Q: A lone tyrosine stands out in the largely helical site on this target, a bacterial GTP-binding protein. The binder is an 80-residue minibinder.

Target: MTELDDESAAELLESIGQSERGLDALARAGFHTLKLQTFLTAGPKEARAWTIHQGDTAPKAAGVIHSDFEKGFIKAEIVSYDDLVAAGSMAAAKAAGKVRIEGKDYVMADGDVVEFRFNV

Starting binder: GDDDDDEVDVEAVRRVARRRAGDRVNDVFPELRRQLHDFSEDEREEFYEQFFRNFAREEGLPSDEGNPKFKKLFRDLFSA

The predicted pose of the binder on its target:
Amino acid sequence: MTELDDESAAELLESIGQSERGLDALARAGFHTLKLQTFLTAGPKEARAWTIHQGDTAPKAAGVIHSDFEKGFIKAEIVSYDDLVAAGSMAAAKAAGKVRIEGKDYVMADGDVVEFRFNV
Amino acid sequence: GDDDDDEVDVEAVRRVARRRAGDRVNDVFPELRRQLHDFSEDEREEFYEQFFRNFAREEGLPSDEGNPKFKKLFRDLFSA
Repeated sequence: MTELDDESAAELLESIGQSERGLDALARAGFHTLKLQTFLTAGPKEARAWTIHQGDTAPKAAGVIHSDFEKGFIKAEIVSYDDLVAAGSMAAAKAAGKVRIEGKDYVMADGDVVEFRFNV
Repeated sequence: GDDDDDEVDVEAVRRVARRRAGDRVNDVFPELRRQLHDFSEDEREEFYEQFFRNFAREEGLPSDEGNPKFKKLFRDLFSA
């Protein structure tokens, strides 16, 4: 009943690649299958999203930004995306006890908003 | 301390977290090419079966392993 024939499947795949929804589904499946995840950095001028592998520790994640940052890693200050948005500011998230300090053994979670500290 | 906390622009974090699907696919394709380059034939088959299942789940399609023609089309889309 829900099986697709070859022509319908090809048409569906082509249509998916041309739409925002279809590209989002491809990206989600790709991230899951390739075991990728995202963390976010936020600085004075900008925020960025970074792609890492599931299971990467905080120093490994810092190395995606720049290789020197892995070697110089000291600690990571981390808040989840949901907690940061709900608090409305980093200061409020800290006041609510939502910000954590993590070391070299921390395994990154998808959606972590991170500030790394390095020896530079 | 908290001396840098006032400089975090939470709205910028929200925009980046909502990044467009196309930008996320741009992260997938280079990694996929890198992984497939080193895969054995058995590993490639296993990868495309899993990728198809994950994609079918996202789209609400049947996820059984009985549609080899759909798997081939899916592989062709990402192997070109």

A: Every structure here, and every gain or loss in binding, is computed rather than measured. Mutations are in the binder, and the residues they touch are the target's. The baseline is the best design so far.

Q: F51->M, F55->L and F78->L replace rings touching A29/G30/T33, I16/A25/L26 and L26, respectively. Is this design tighter or looser than the start?

A: Looser, by prediction. Binder M51 keeps its partners, but L55 loses target I16 and L26, binder L78 disengages, and the pose shifts. Smaller side chains probably cover this nonpolar patch less well.

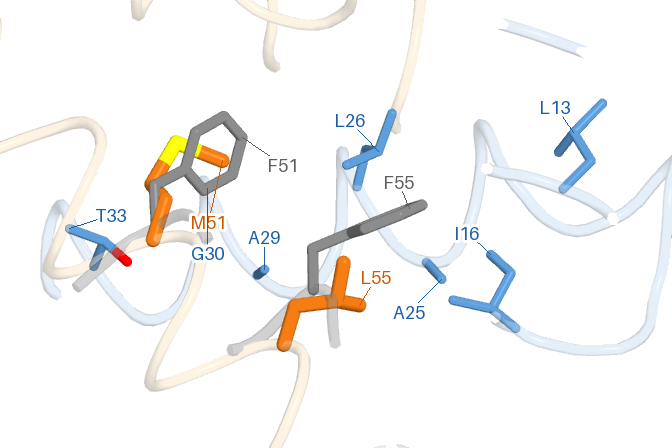
F51->M and F55->L, with old side chains gray, new ones orange, and target residues including I16, L26 and T33 blue. Dashes in these pictures mark polar contacts in a single prediction; some don't hold up in repeat predictions, and the text doesn't count them.

Q: Binder loop residues D5 and V8 touch M90, with D5 also salt-bridging K94, while F74 meets L26. Do D5->G, V8->A and F74->L reduce affinity?

A: Yes, predicted affinity decreases. All three positions lose steady contact and the pose moves, suggesting that trimming removes useful anchors.

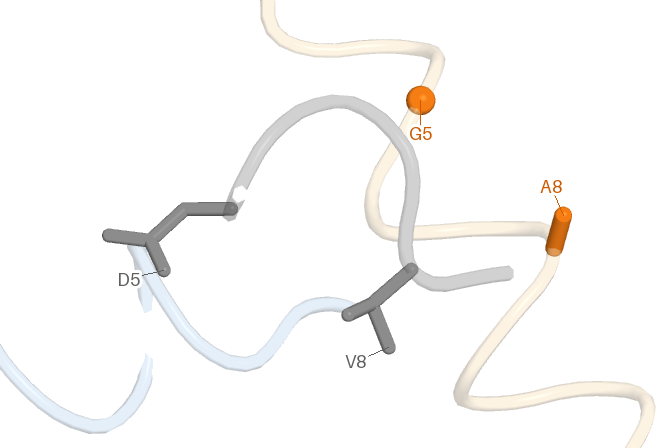
D5->G and V8->A, with the old binder overlaid on the new pose.

Q: Do A17->F, V28->I and F55->K improve recognition? The originals, on three different helices, touch Y81, G30/F31 and I16/A25/L26.

A: No, modelled recognition worsens. In a shifted pose, binder F17 adds contacts including T38 and L40, but I28 loses G30 and K55 only grazes A25. Lysine's charge likely suits that nonpolar patch poorly.

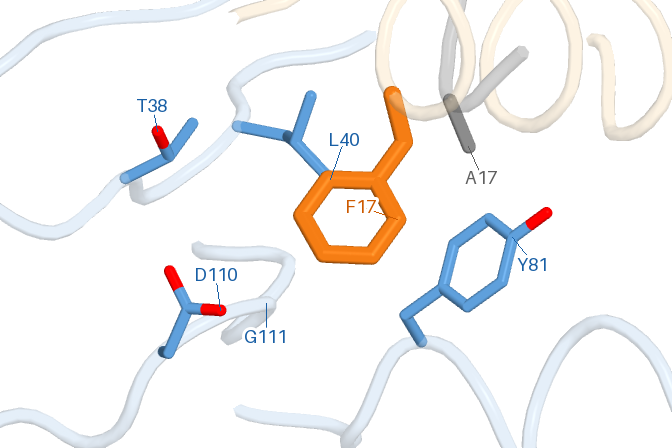
A17->F beside target T38, L40 and Y81.

Q: Judge A21->P, G22->M and A80->Q. At helix 2's start, A21 touches L23/D24 and hydrogen-bonds to E20 through its backbone, while G22 grazes L23. Binder A80 has no steady partner. Does binding drop?

A: No, it climbs in the prediction, making this the baseline. Binder P21 rests against E20, L23 and D24, M22 reaches L13 and L23, and Q80 stays free. Methionine plausibly fills a hydrophobic gap while proline steadies the helix start, though their effects aren't separated.

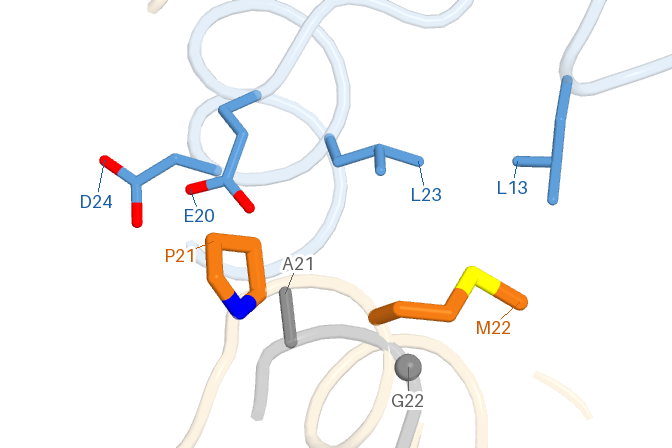
A21->P and G22->M with target L13, E20, L23 and D24.

Q: Should A12->R, R24->Q and N54->E bind worse than that baseline? Binder A12 grazes A47, R24 touches F31 near target R28, and N54 contacts A29/H32 and hydrogen-bonds to T33.

A: No, they are expected to bind better, and all carry forward. Binder R12 lies along K45, E46 and A47, Q24 touches A27 and F31, and E54 keeps its neighbors without that hydrogen bond. Wider coverage and less repulsion from target R28 may both help.

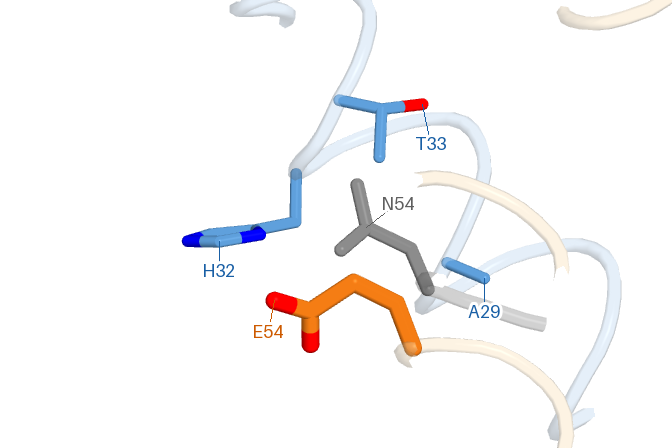
N54->E against target A29, H32 and T33.

Q: What happens with D23->F, V25->L and L73->V? Binder D23 has no steady partner, V25 touches L23/L26/A27, and L73 touches E11/L12.

A: Predicted binding decreases sharply. Binder F23 reaches A49, L25 keeps the same partners, and V73 trades its own for L13. Crowding at position 25 or shorter reach at 73 could be responsible.

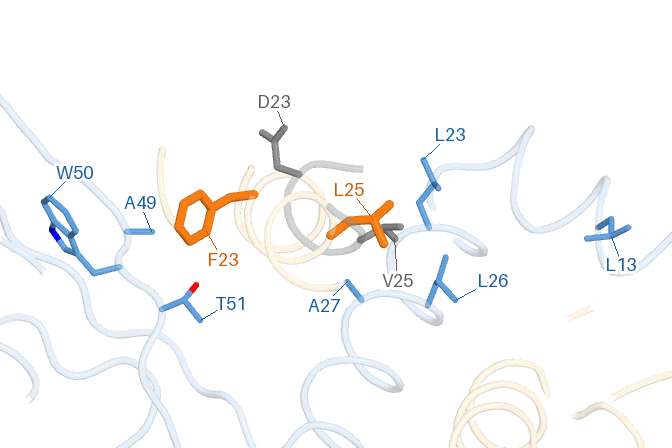
V25->L and D23->F near target L23, L26, A27 and A49.

Q: V8->I, K69->L and L77->F alter residues touching A42/M90, S15 and L4/S8/A9. Tighter or looser?

A: Looser, as modelled. Binder I8 and L69 keep their partners, while F77 exchanges L4 for L12. So small a change in contacts doesn't explain the loss.

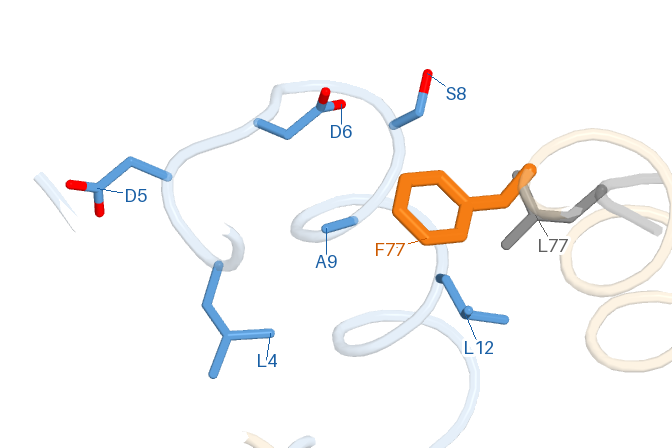
L77->F near target L4, S8, A9 and L12.

Q: In the binder's loops, D2 is free, R19 touches A49 and hydrogen-bonds to T51, and N67 bonds to S15's backbone. Do D2->L, R19->S and N67->L reduce affinity?

A: Yes, computed affinity falls greatly. Binder L2 merely brushes E115, while S19 and L67 lose their contacts. Serine is probably too short, and leucine's side chain cannot hydrogen-bond.

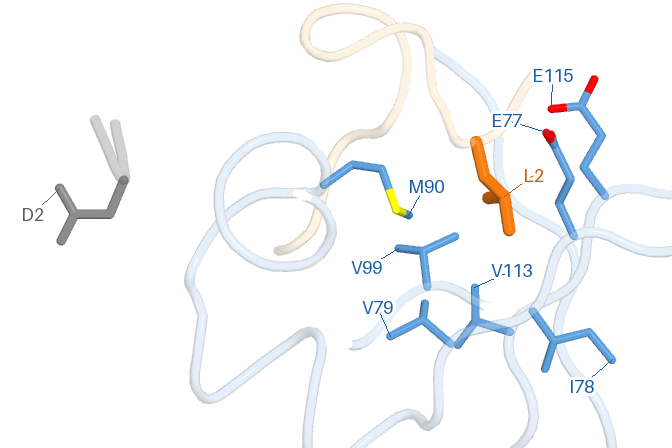
D2->L near target M90, V113 and E115, with the old binder overlaid on the new pose.

Q: Do R12->Q, E31->K and L77->I improve recognition? Binder R12 touches K45/E46/A47, E31 contacts L34/L36 and hydrogen-bonds to H53, and L77 touches L4/S8/A9.

A: No, predicted recognition is far worse. The pose shifts, binder Q12 only skims the target, K31 retains just L36, and I77 moves to L13. Losing the histidine bond upon charge reversal may contribute.

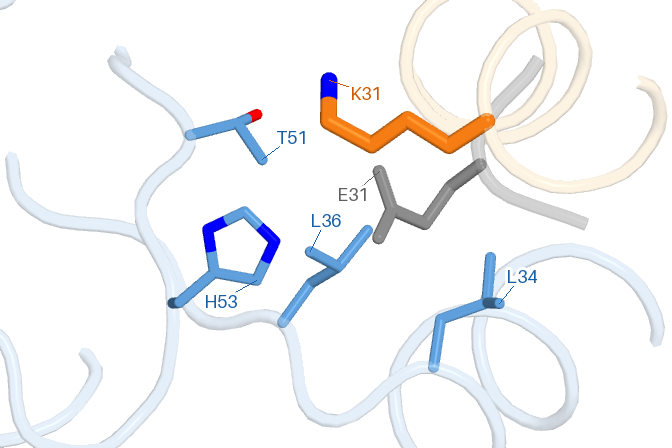
E31->K beside target L34, L36 and H53.

Q: Judge N26->R, E59->L and G66->V. Only E59 has steady contacts, touching A25 and bonding through its backbone to R21. Does binding drop?

A: No, computed binding climbs, and this becomes the baseline. Binder R26 reaches L4, L59 preserves both contacts, and V66 stays free. The added packing may help, and a backbone bond needs no glutamate, but no single mutation can take the credit.

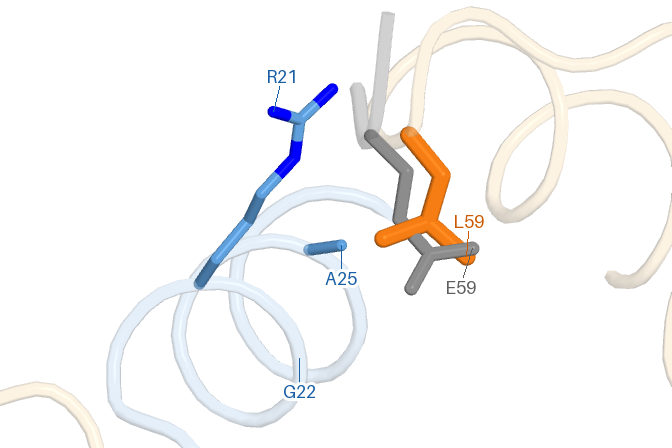
E59->L beside target R21, G22 and A25.

Q: Should V13->I, R26->E and E31->Q bind worse? The current residues touch Y81/L84, L4 and L34/L36/H53.

A: Yes, the prediction is worse than the baseline. Binder I13 adds L40, A42 and V113, but E26 loses L4, and Q31 loses L34 while still bonding to H53. The losses on helix 2 seem to outweigh the extra packing.

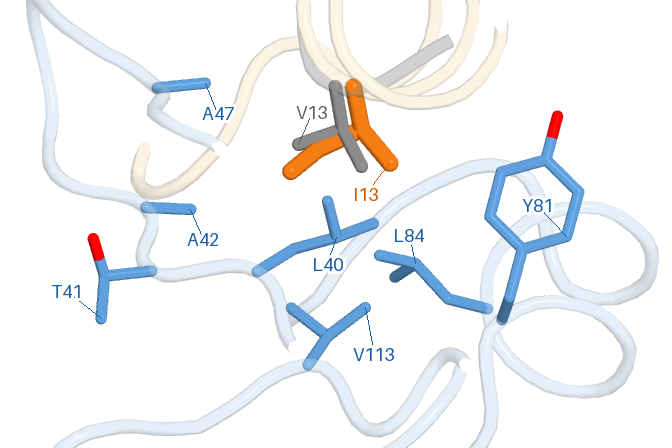
V13->I among target L40, A42, Y81, L84 and V113.

Q: Suppose I introduce V25->F, L32->Y and L73->K, where the binder touches L26/A27, L34 and E11/L12. What happens?

A: Modelled binding decreases steeply. Yet binder F25 reaches four leucines, Y32 keeps L34, and K73 gains a salt bridge to E11. These contacts don't explain it, though the larger rings may disturb neighboring packing.

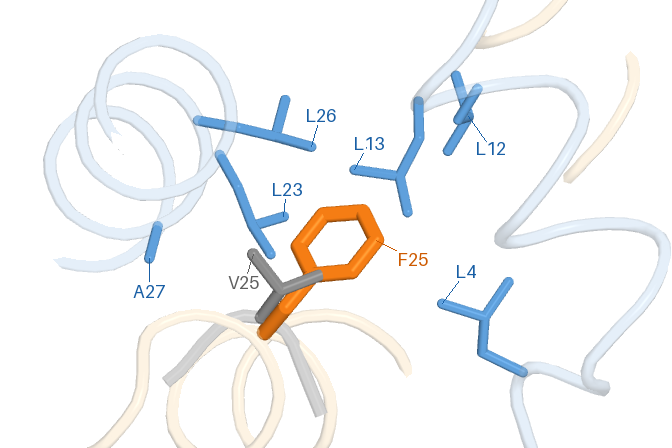
V25->F among target L4, L12, L23 and L26.

Q: Binder E7 grazes G43/P44/M90, M22 touches L13/L23, and F74 now touches L12. Is the design with E7->Q, M22->V and F74->E tighter or looser?

A: Much looser, by prediction. Binder Q7 stays marginal, V22 only brushes L23, and E74 loses contact. Uncovering the target's leucines is the likely cost.

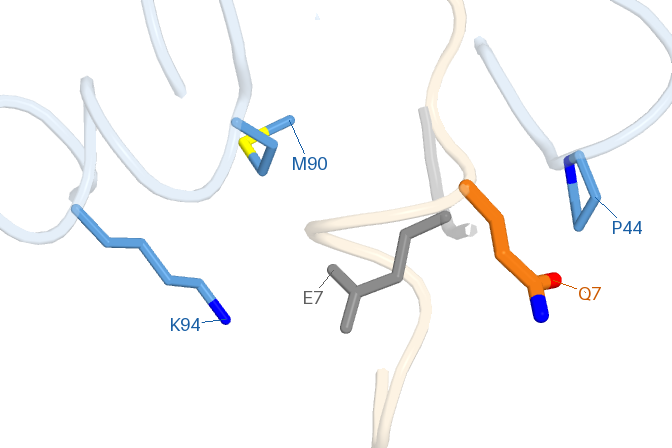
E7->Q near target P44, M90 and K94.

Q: Do Q24->A, L32->V and F74->L reduce affinity? The originals touch A27/F31, L34 and L12.

A: Yes, expected affinity decreases. Binder A24 keeps only F31, V32 still meets L34, and L74 has no steady partner. The smaller side chains probably fall short of the surface.

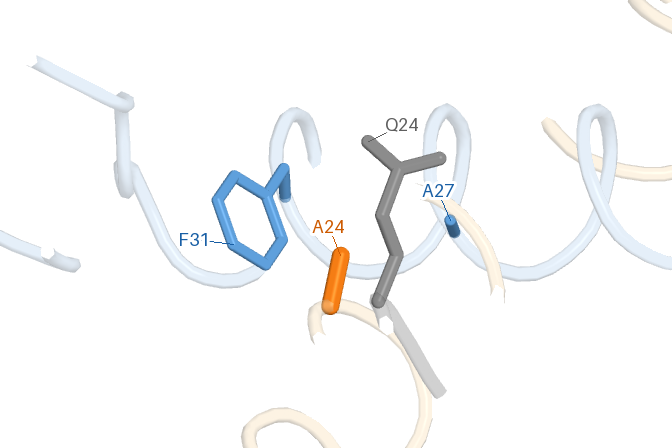
Q24->A beside target A27 and F31.

Q: Do R14->A, A17->H and L77->I improve recognition? These positions touch Y81/V85, Y81 and S8/A9.

A: No, computed recognition worsens. Binder A14 loses V85, H17 adds L40, and I77 swaps A9 for L12. Lost arginine packing may matter, as may isoleucine's branching within a helix.

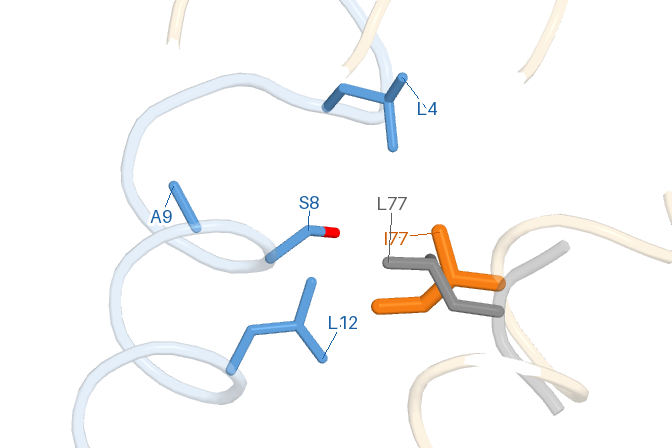
L77->I near target L4, S8, A9 and L12.

Q: Judge D9->N, A17->L and P21->L. Binder D9 grazes G43, A17 touches Y81, and P21 touches L23/D24. Does binding drop?

A: Yes, predicted binding drops sharply. Binder N9 stays marginal, L17 adds L40, and L21 loses L23. Helix 1 also loses contacts with target L84 and V85, so bulk at position 17 may push it away.

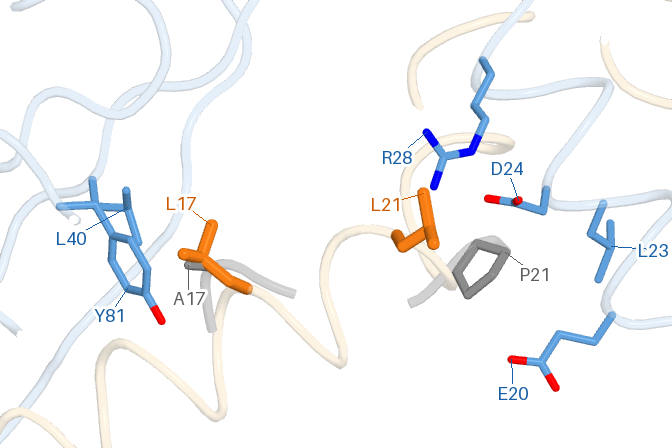
P21->L and A17->L with target L23, D24, L40 and Y81.

Q: Which design is best overall?

A: The one combining A21->P, G22->M, A80->Q, A12->R, R24->Q, N54->E, N26->R, E59->L and G66->V. It is predicted to bind far better than the start, with a confidently modelled interface.

Final binder: GDDDDDEVDVERVRRVARRRPMDQVRDVFPELRRQLHDFSEDEREEFYEQFFREFARELGLPSDEVNPKFKKLFRDLFSQ

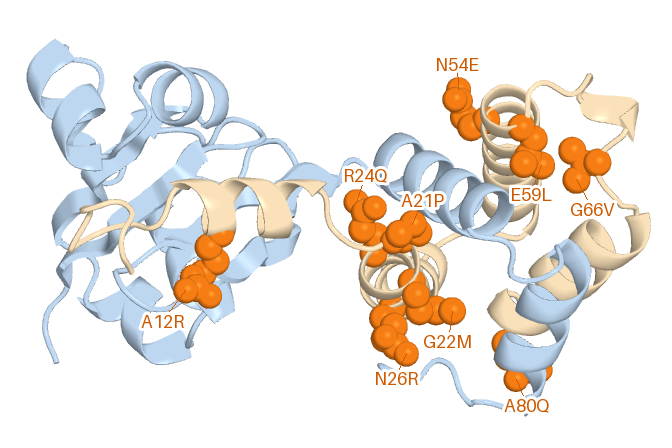
The final complex, with the target pale blue, the binder pale orange and mutated side chains as orange spheres.

Q: What does this target want from a binder?

A: The predictions favor hydrophobic cover for the target's leucine-rich helices, supplied by binder M22, V25, F29, F51, F55, F70, L73, F74 and L77, with P21 starting helix 2. Against target Y81, they favor compact V13 and A17.

Around that core, they favor long arginines at binder positions 12, 19 and 26, neutral Q24 near target R28, and binder E31 and E54 hydrogen-bonding to target H53 and H32.

Designs fare worse in the predictions when they shrink or charge binder F55 or F74, enlarge A17 or V25, or replace E31 or L77. Because the mutations come in groups, each of these preferences remains an inference.